# Reading a minibinder interface on an HPF/RaiA family protein

The target, an HPF/RaiA family ribosome-associated protein: MKITITHRHLTLTDEVKERIEQRVGVALGRFGDRIKQVSVKFMNGKTNGDAPEYLCVIEIELNKKLKVKAADRDVLSAMDLALEHATRSIAHSLTMESGRGLGGNH

The starting 76-residue minibinder: LREIIARVERFMRRGEIRGAWEYLKSLRRSGAVSARTFRELVRTALILAVRYLAHADEAVFDAMMDEGARPDNADN

Predicted structure:
């Protein structure tokens, strides 16, 4: 499983980068043979006031491309929310394909 | 500026990410906003889209991501 981290308009410390890689590996590692590539993208924006918000977009190359998104005022929180979406989407995608391949009820 | 953000938010609350994208592009084309301000508004719009939309037109979202990710070089 290859993990690519891209960030625009924000600075990530080495500590934060290590935590991102660790959390991605823990969350998605159980799907490792099925996942060809994971792209994690961060972007900083502002919706009002002075407080920044962070967008996290995770693209997962499985047998098809899956994309999940989350935003939060904390970078790691945005990532954790996006990872939660990712694990659900991967599990759902694998179940749907298995059912389709076996001629399930749908 | 705040009025522009409020209008983008209304688009997103209606599920209209393409409408928001076209609105922002029209502001840039008319010169109502600078290239830098346009990119900042696009980044704000992306966050609003994630906040309000369960499912967005992915081609539009990707186009907005590409624009928002551009460096803050002066007038590109």
């Amino acid at each position: 499983m290859k993990i690519t981290i891209t960030h625009r308009h924000l600075t990530l410390t080495d500590e934060v980068k290590e935590r991102i890689e660790q959390r991605v590996g823990v969350a998605l590692g159980r799907f490792g043979d099925r996942i060809k590539q994971v792209s994690v993208k961060f972007m900083n924006g502002k919706t009002n006031g002075d407080a920044p918000e962070y967008l996290c977009v995770i693209e997962i190359e499985l047998n098809k491309k899956l994309k999940v998104k989350a935003a939060d005022r904390d970078v790691l929180s945005a990532m954790d929310l996006a990872l939660e979406h990712a694990t659900r989407s991967i599990a759902h995608s694998l179940t749907m394909e298995s059912g389709r391949g076996l001629g399930g009820n749908h | 500026l705040r009025e522009i953000i409020a209008r983008v938010e209304r688009f997103m609350r209606r599920g209209e990410i393409r409408g928001a994208w076209e609105y922002l592009k029209s502001l840039r084309r008319s010169g109502a906003v600078s290239a830098r301000t346009f990119r900042e508004l696009v980044r704000t719009a992306l966050i609003l889209a994630v906040r309000y939309l369960a499912h967005a037109d992915e081609a539009v979202f990707d186009a907005m991501m590409d624009e928002g990710a551009r460096p803050d070089n002066a007038d590109n």

The site spans target strands bearing hydrophobic Met43, Leu55 and Val57 and positively charged Arg8, Lys41, Lys67 and Lys69. Target loops add His9, Gly45 through Asn48, and Glu53. The binder docks mainly through helices 3 and 4.

Every structure and binding outcome here is computed rather than measured. Each candidate is built from and compared with the incumbent, the best design so far, and its swaps carry forward only if it takes over. Swaps always name binder residues.

## 1. Leu46Ser and Ile47Phe

On helix 3, Leu46 touches target Leu55, and Ile47 touches target Gly45, Thr47 and Glu53. True or false: with Leu46Ser and Ile47Phe, predicted binding falls short of the incumbent's?

Prediction: True, by a wide margin. The binder cannot be placed reliably, so no contacts are available to explain the loss.

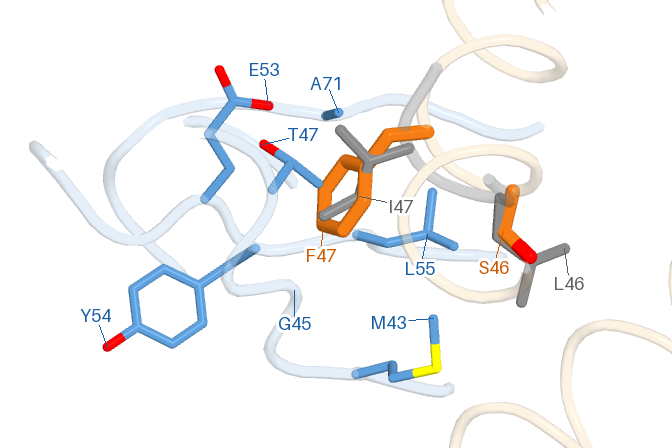
Leu46Ser and Ile47Phe near target Thr47, Glu53 and Leu55, with old side chains gray, new ones orange and target residues blue. These views use one predicted model apiece and draw its polar contacts as dashes; the text counts only contacts that most of the models share.

## 2. Arg43Met and Glu58Asp

Arg43 on helix 3 hydrogen-bonds to target His9 and the Asn44 backbone. Glu58 on helix 4 forms salt bridges with target Lys67 and Lys69. Arg43Met with Glu58Asp: good idea or bad?

Prediction: Bad idea; modelled binding drops. The methionine touches target His9 without hydrogen bonding, and the shorter aspartate reaches only target Lys69. Either polar loss could be responsible.

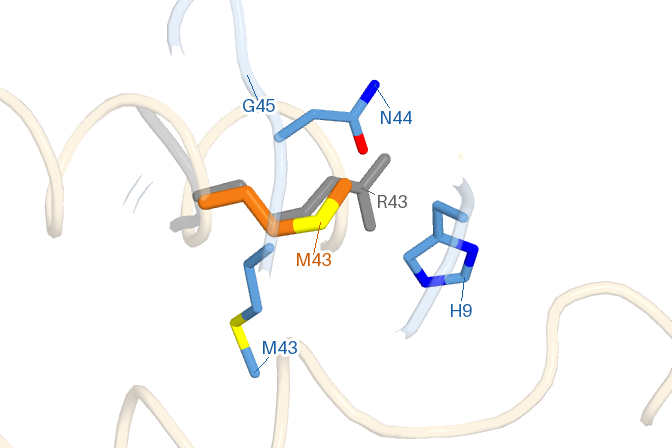
Arg43Met beside target His9, Met43 and Asn44.

## 3. Phe61Ala

Phe61 on helix 4 rests against target Val57 and Lys69. Would Phe61Ala bind better or worse than the incumbent?

Prediction: Worse, as modelled. Alanine makes no lasting contact, and binder Glu58 loses target Lys67. Removing the ring probably leaves hydrophobic surface uncovered.

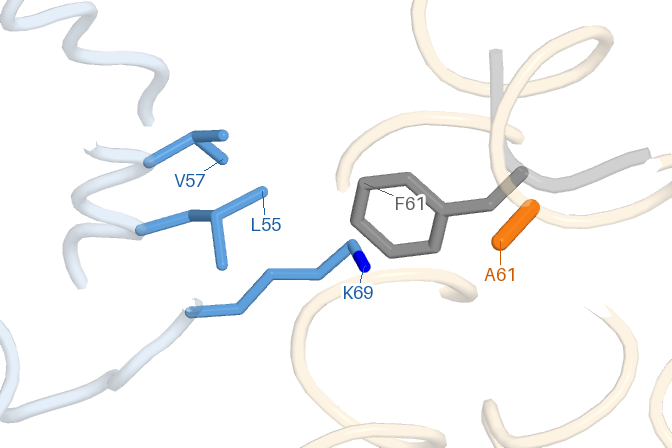
Phe61Ala with target Leu55, Val57 and Lys69.

## 4. Ala69Asp

Ala69 on helix 4 touches target Arg8. If the incumbent acquires Ala69Asp, which way does binding move?

Prediction: Probably nowhere; computed binding stays flat. Aspartate forms salt bridges with target Arg8 and Lys41, but binder Arg43 and Gly68 lose hydrogen bonds to target Asn44 and His9, respectively. The gains and losses may cancel.

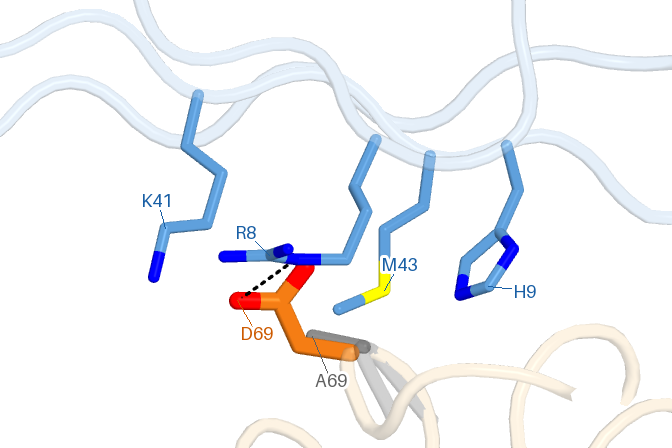
Ala69Asp near target Arg8, Lys41 and Met43.

## 5. Leu46Gln

Leu46 lies against target Leu55. Is the Leu46Gln candidate predicted to bind more strongly?

Prediction: No, it appears weaker. Glutamine still meets target Leu55, but its polar amide probably suits that hydrophobic neighbour less well.

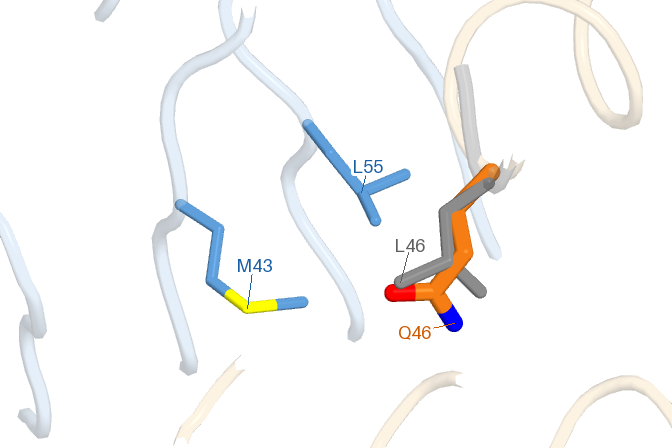
Leu46Gln beside target Met43 and Leu55.

## 6. Val50Ile

Val50 on helix 3 contacts target Leu55, Lys69 and Ala70. True or false: with Val50Ile, predicted binding no longer keeps up with the incumbent's?

Prediction: False; it improves, and this candidate becomes the incumbent. Isoleucine keeps the same partners, while binder Ile47 gains target Leu55. The extra carbon plausibly fills a little spare room.

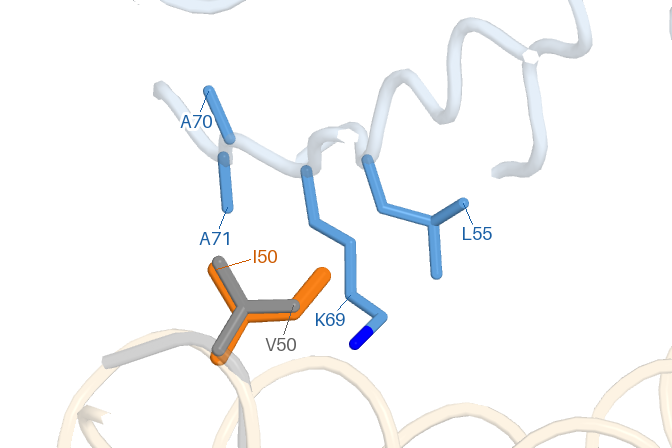
Val50Ile with target Leu55, Lys69 and Ala70.

## 7. Ile47Met and Arg51Asn

Ile47 now touches target Gly45, Thr47 and Glu53 through Leu55. One turn along, Arg51 forms a salt bridge with target Glu53. Ile47Met with Arg51Asn: good idea or bad?

Prediction: Bad idea; expected affinity falls. Methionine trades target Thr47 for Ala71, while asparagine only grazes target Glu53 and Ala71. The missing salt bridge is a likely cause, though neither swap is tested alone.

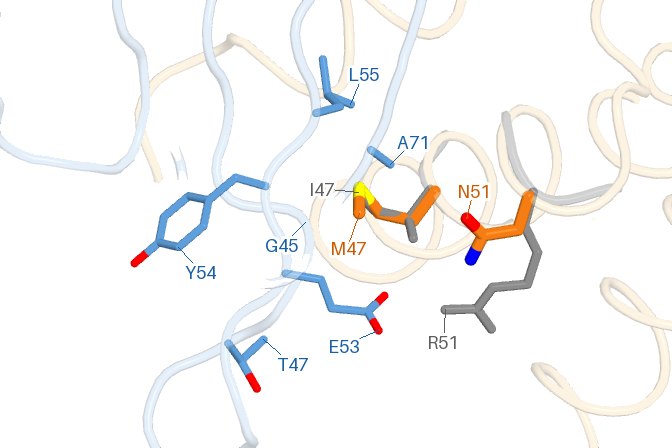
Ile47Met and Arg51Asn near target Glu53, Leu55 and Ala71.

## 8. Ile5His and Met65Thr

Ile5 on helix 1 brushes target Asn48, while Met65 on helix 4 covers target Met43, Leu55 and Val57. Would Ile5His with Met65Thr bind better or worse?

Prediction: Far worse, as computed. Histidine stays peripheral, threonine retains only target Met43, and binder Phe61 loses target Val57. Reduced hydrophobic coverage seems the likeliest explanation.

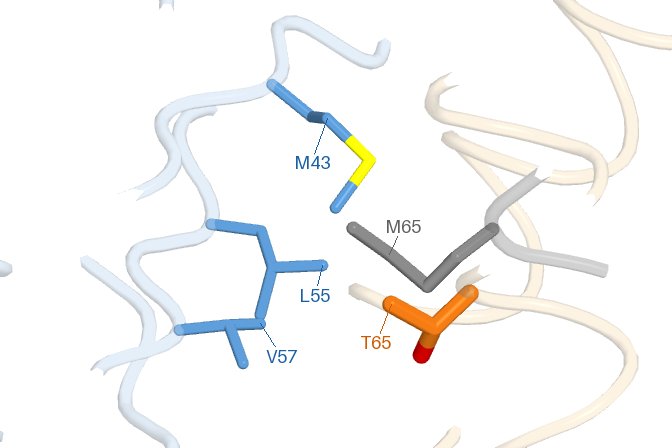
Met65Thr facing target Met43, Leu55 and Val57.

## 9. Thr44Leu and Asp72Tyr

Thr44 on helix 3 touches target Thr47 and hydrogen-bonds to the target's Lys46 backbone. Loop residue Asp72 touches target His9. If the incumbent acquires Thr44Leu and Asp72Tyr, where does binding go?

Prediction: Downward, most likely. Leucine keeps target Thr47 but has no hydroxyl for the hydrogen bond, and tyrosine finds no stable partner. Either loss may matter.

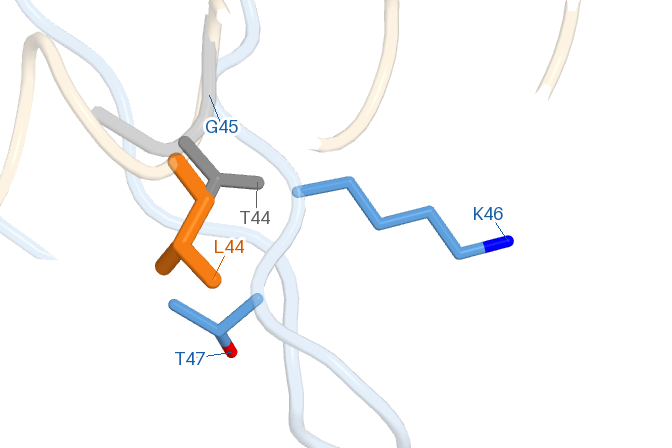
Thr44Leu beside target Gly45, Lys46 and Thr47.

## 10. Ile47Leu and Met65Trp

Ile47 spans target Gly45, Thr47 and Glu53 through Leu55, while Met65 meets target Met43, Leu55 and Val57. Is Ile47Leu with Met65Trp predicted to bind more strongly?

Prediction: Yes, and both swaps join the incumbent. Leucine keeps only target Glu53 and Leu55, whereas tryptophan retains methionine's partners and adds target Lys41 and Phe42. Its broad ring may cover the strands better, although the gain belongs to the pair.

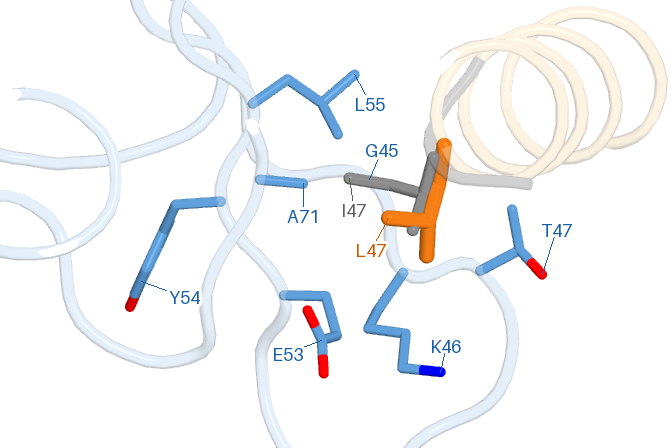
Ile47Leu near target Gly45, Glu53 and Leu55.

## 11. Val8Ala

Val8 on helix 1 has no regular target partner. True or false: Val8Ala leaves predicted binding below the incumbent's?

Prediction: False; it is about the same, and the incumbent stays. Alanine also sits off the interface, which probably explains the tolerance. Binder His55 gains contact with target Lys69 without evident benefit.

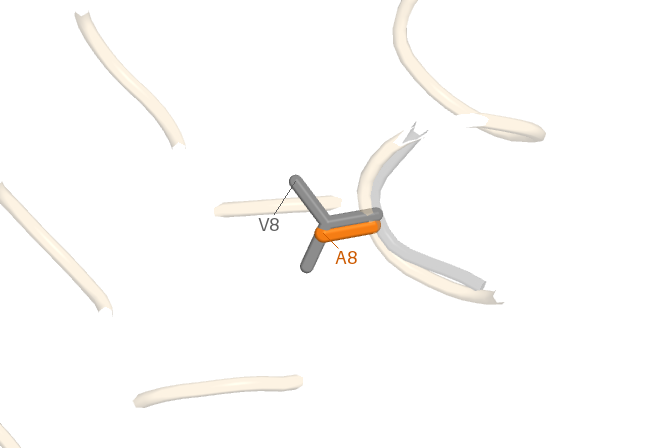
Val8Ala, with no target residue near enough to draw.

## 12. Phe61Asp

Phe61 still leans on target Val57 and Lys69. Phe61Asp: good idea or bad for binding?

Prediction: Bad idea; modelled binding drops steeply. Aspartate forms salt bridges with target Lys67 and Lys69 but leaves target Val57, and binder Glu58 loses its bridge to Lys69. Extra charge apparently cannot replace the ring's packing.

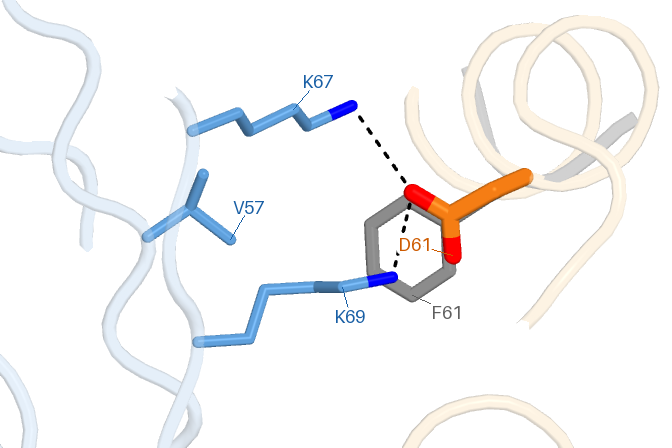
Phe61Asp with target Val57, Lys67 and Lys69.

## 13. Ile50Phe and Asp62Ser

Ile50 contacts target Leu55, Lys69 and Ala70. Asp62 on helix 4 pairs with target Lys67, close to like-charged target Glu59. Would Ile50Phe with Asp62Ser bind better or worse?

Prediction: Much worse, as modelled. Phenylalanine adds target Val57, serine holds no contact, and binder Arg51 and Glu58 lose bridges to target Glu53 and Lys69. The ring may be too bulky, though losing Asp62 could also contribute.

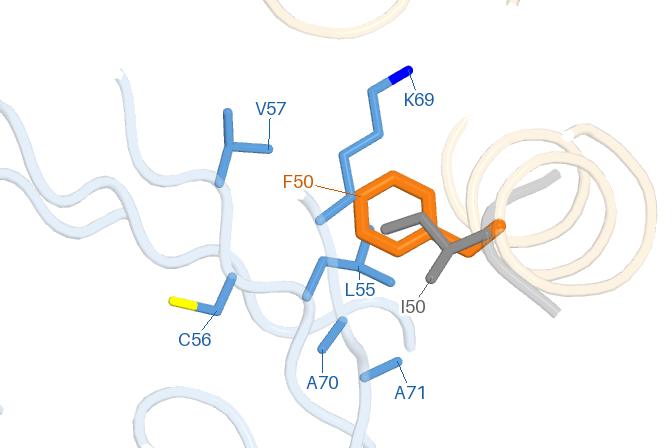
Ile50Phe among target Leu55, Val57, Lys69 and Ala70.

## 14. Ala69Tyr

Ala69 sits against target Arg8. Supposing the incumbent acquires Ala69Tyr, which direction does binding take?

Prediction: Sharply downward, most likely. Tyrosine hydrogen-bonds to target Thr6, His7 and Arg8 and touches target Lys41 and Met43, while binder Trp65 loses target Phe42. The rings may compete for space, but the contacts do not explain so large a drop.

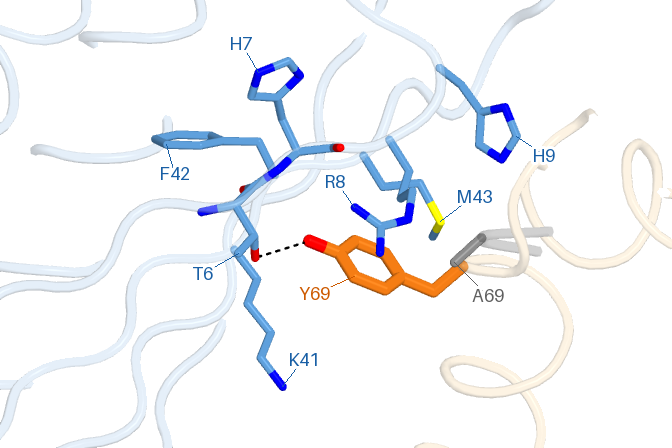
Ala69Tyr near target Thr6, His7, Arg8 and Lys41.

## 15. Ile5Thr, Val8Ala, Val33Ile and Leu53Glu

Binder Ile5 and Val8 lie on helix 1, and Val33 and Leu53 in loops; none consistently touches the target. Are Ile5Thr, Val8Ala, Val33Ile and Leu53Glu together predicted to strengthen binding?

Prediction: Yes, and all four enter the incumbent. The new residues also stay off the interface, but binder His55 now hydrogen-bonds to target Lys69, and binder Leu47 touches target Lys46. The benefit is presumably indirect and cannot be assigned to one swap; Val8Ala alone is neutral.

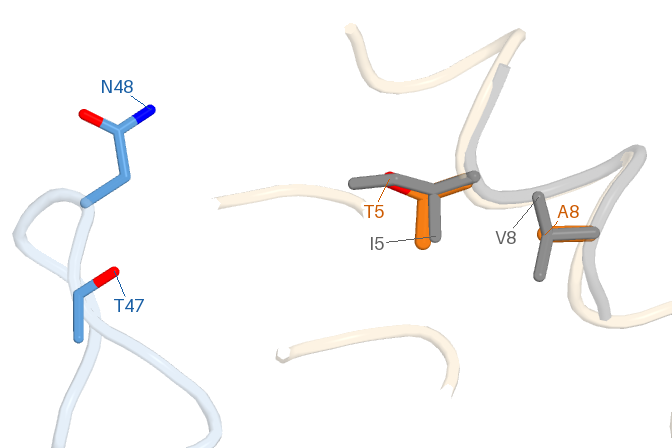
Ile5Thr and Val8Ala with target Thr47 and Asn48.

## 16. Glu40Ala and Phe61Leu

Glu40 on helix 3 touches target Asn48, and Phe61 covers target Val57 and Lys69. True or false: Glu40Ala with Phe61Leu weakens predicted binding?

Prediction: True, greatly. Alanine only skims target Thr47, leucine scarcely reaches target Lys69, and binder His55 loses that lysine. This fits a need for the ring at position 61, though Glu40Ala may share responsibility.

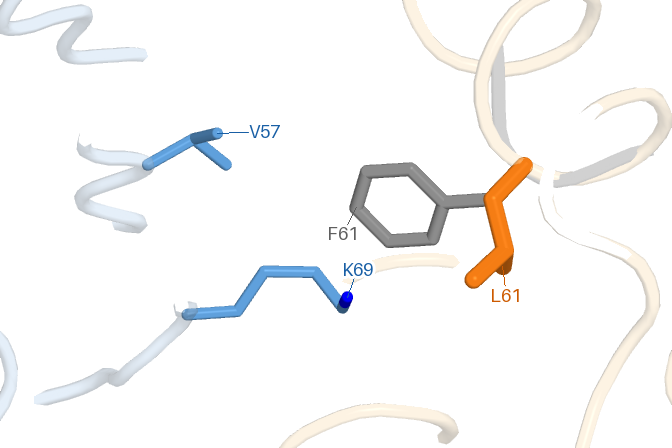
Phe61Leu beside target Val57 and Lys69.

## The resulting design

Candidate 15 is best overall, carrying Ile5Thr, Val8Ala, Val33Ile, Ile47Leu, Val50Ile, Leu53Glu and Met65Trp. Its predicted binding is far better than the starting design's, and its interface is confidently modelled.

Its sequence: LREITARAERFMRRGEIRGAWEYLKSLRRSGAISARTFRELVRTALLLAIRYEAHADEAVFDAMWDEGARPDNADN

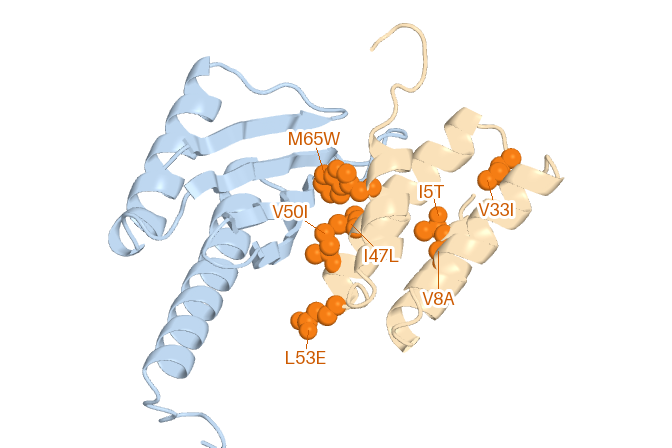
The final complex, with the target pale blue, the binder pale orange and side chains changed from the start as orange spheres.

## What this target wants

The predictions favor well-fitted hydrophobic cover over target Met43, Leu55 and Val57. Single swaps support isoleucine at binder position 50 and phenylalanine at 61, while Leu47 and Trp65 are supported as a pair.

Around that centre, they favor keeping polar partners: binder Arg43 for target His9, binder Thr44 for the target's loop backbone, binder Arg51 for target Glu53, and binder His55, Glu58 and Asp62 for target Lys67 or Lys69. These preferences rest on combined swaps and modelled contacts, so they are less certain.

The predictions disfavor polar residues at binder position 46, removing the ring at 61 and tyrosine at 69, where alanine suffices. Combined swaps also caution against phenylalanine at 50 and threonine at 65. New salt bridges and hydrogen bonds are no assurance of better predicted binding when they displace existing contacts.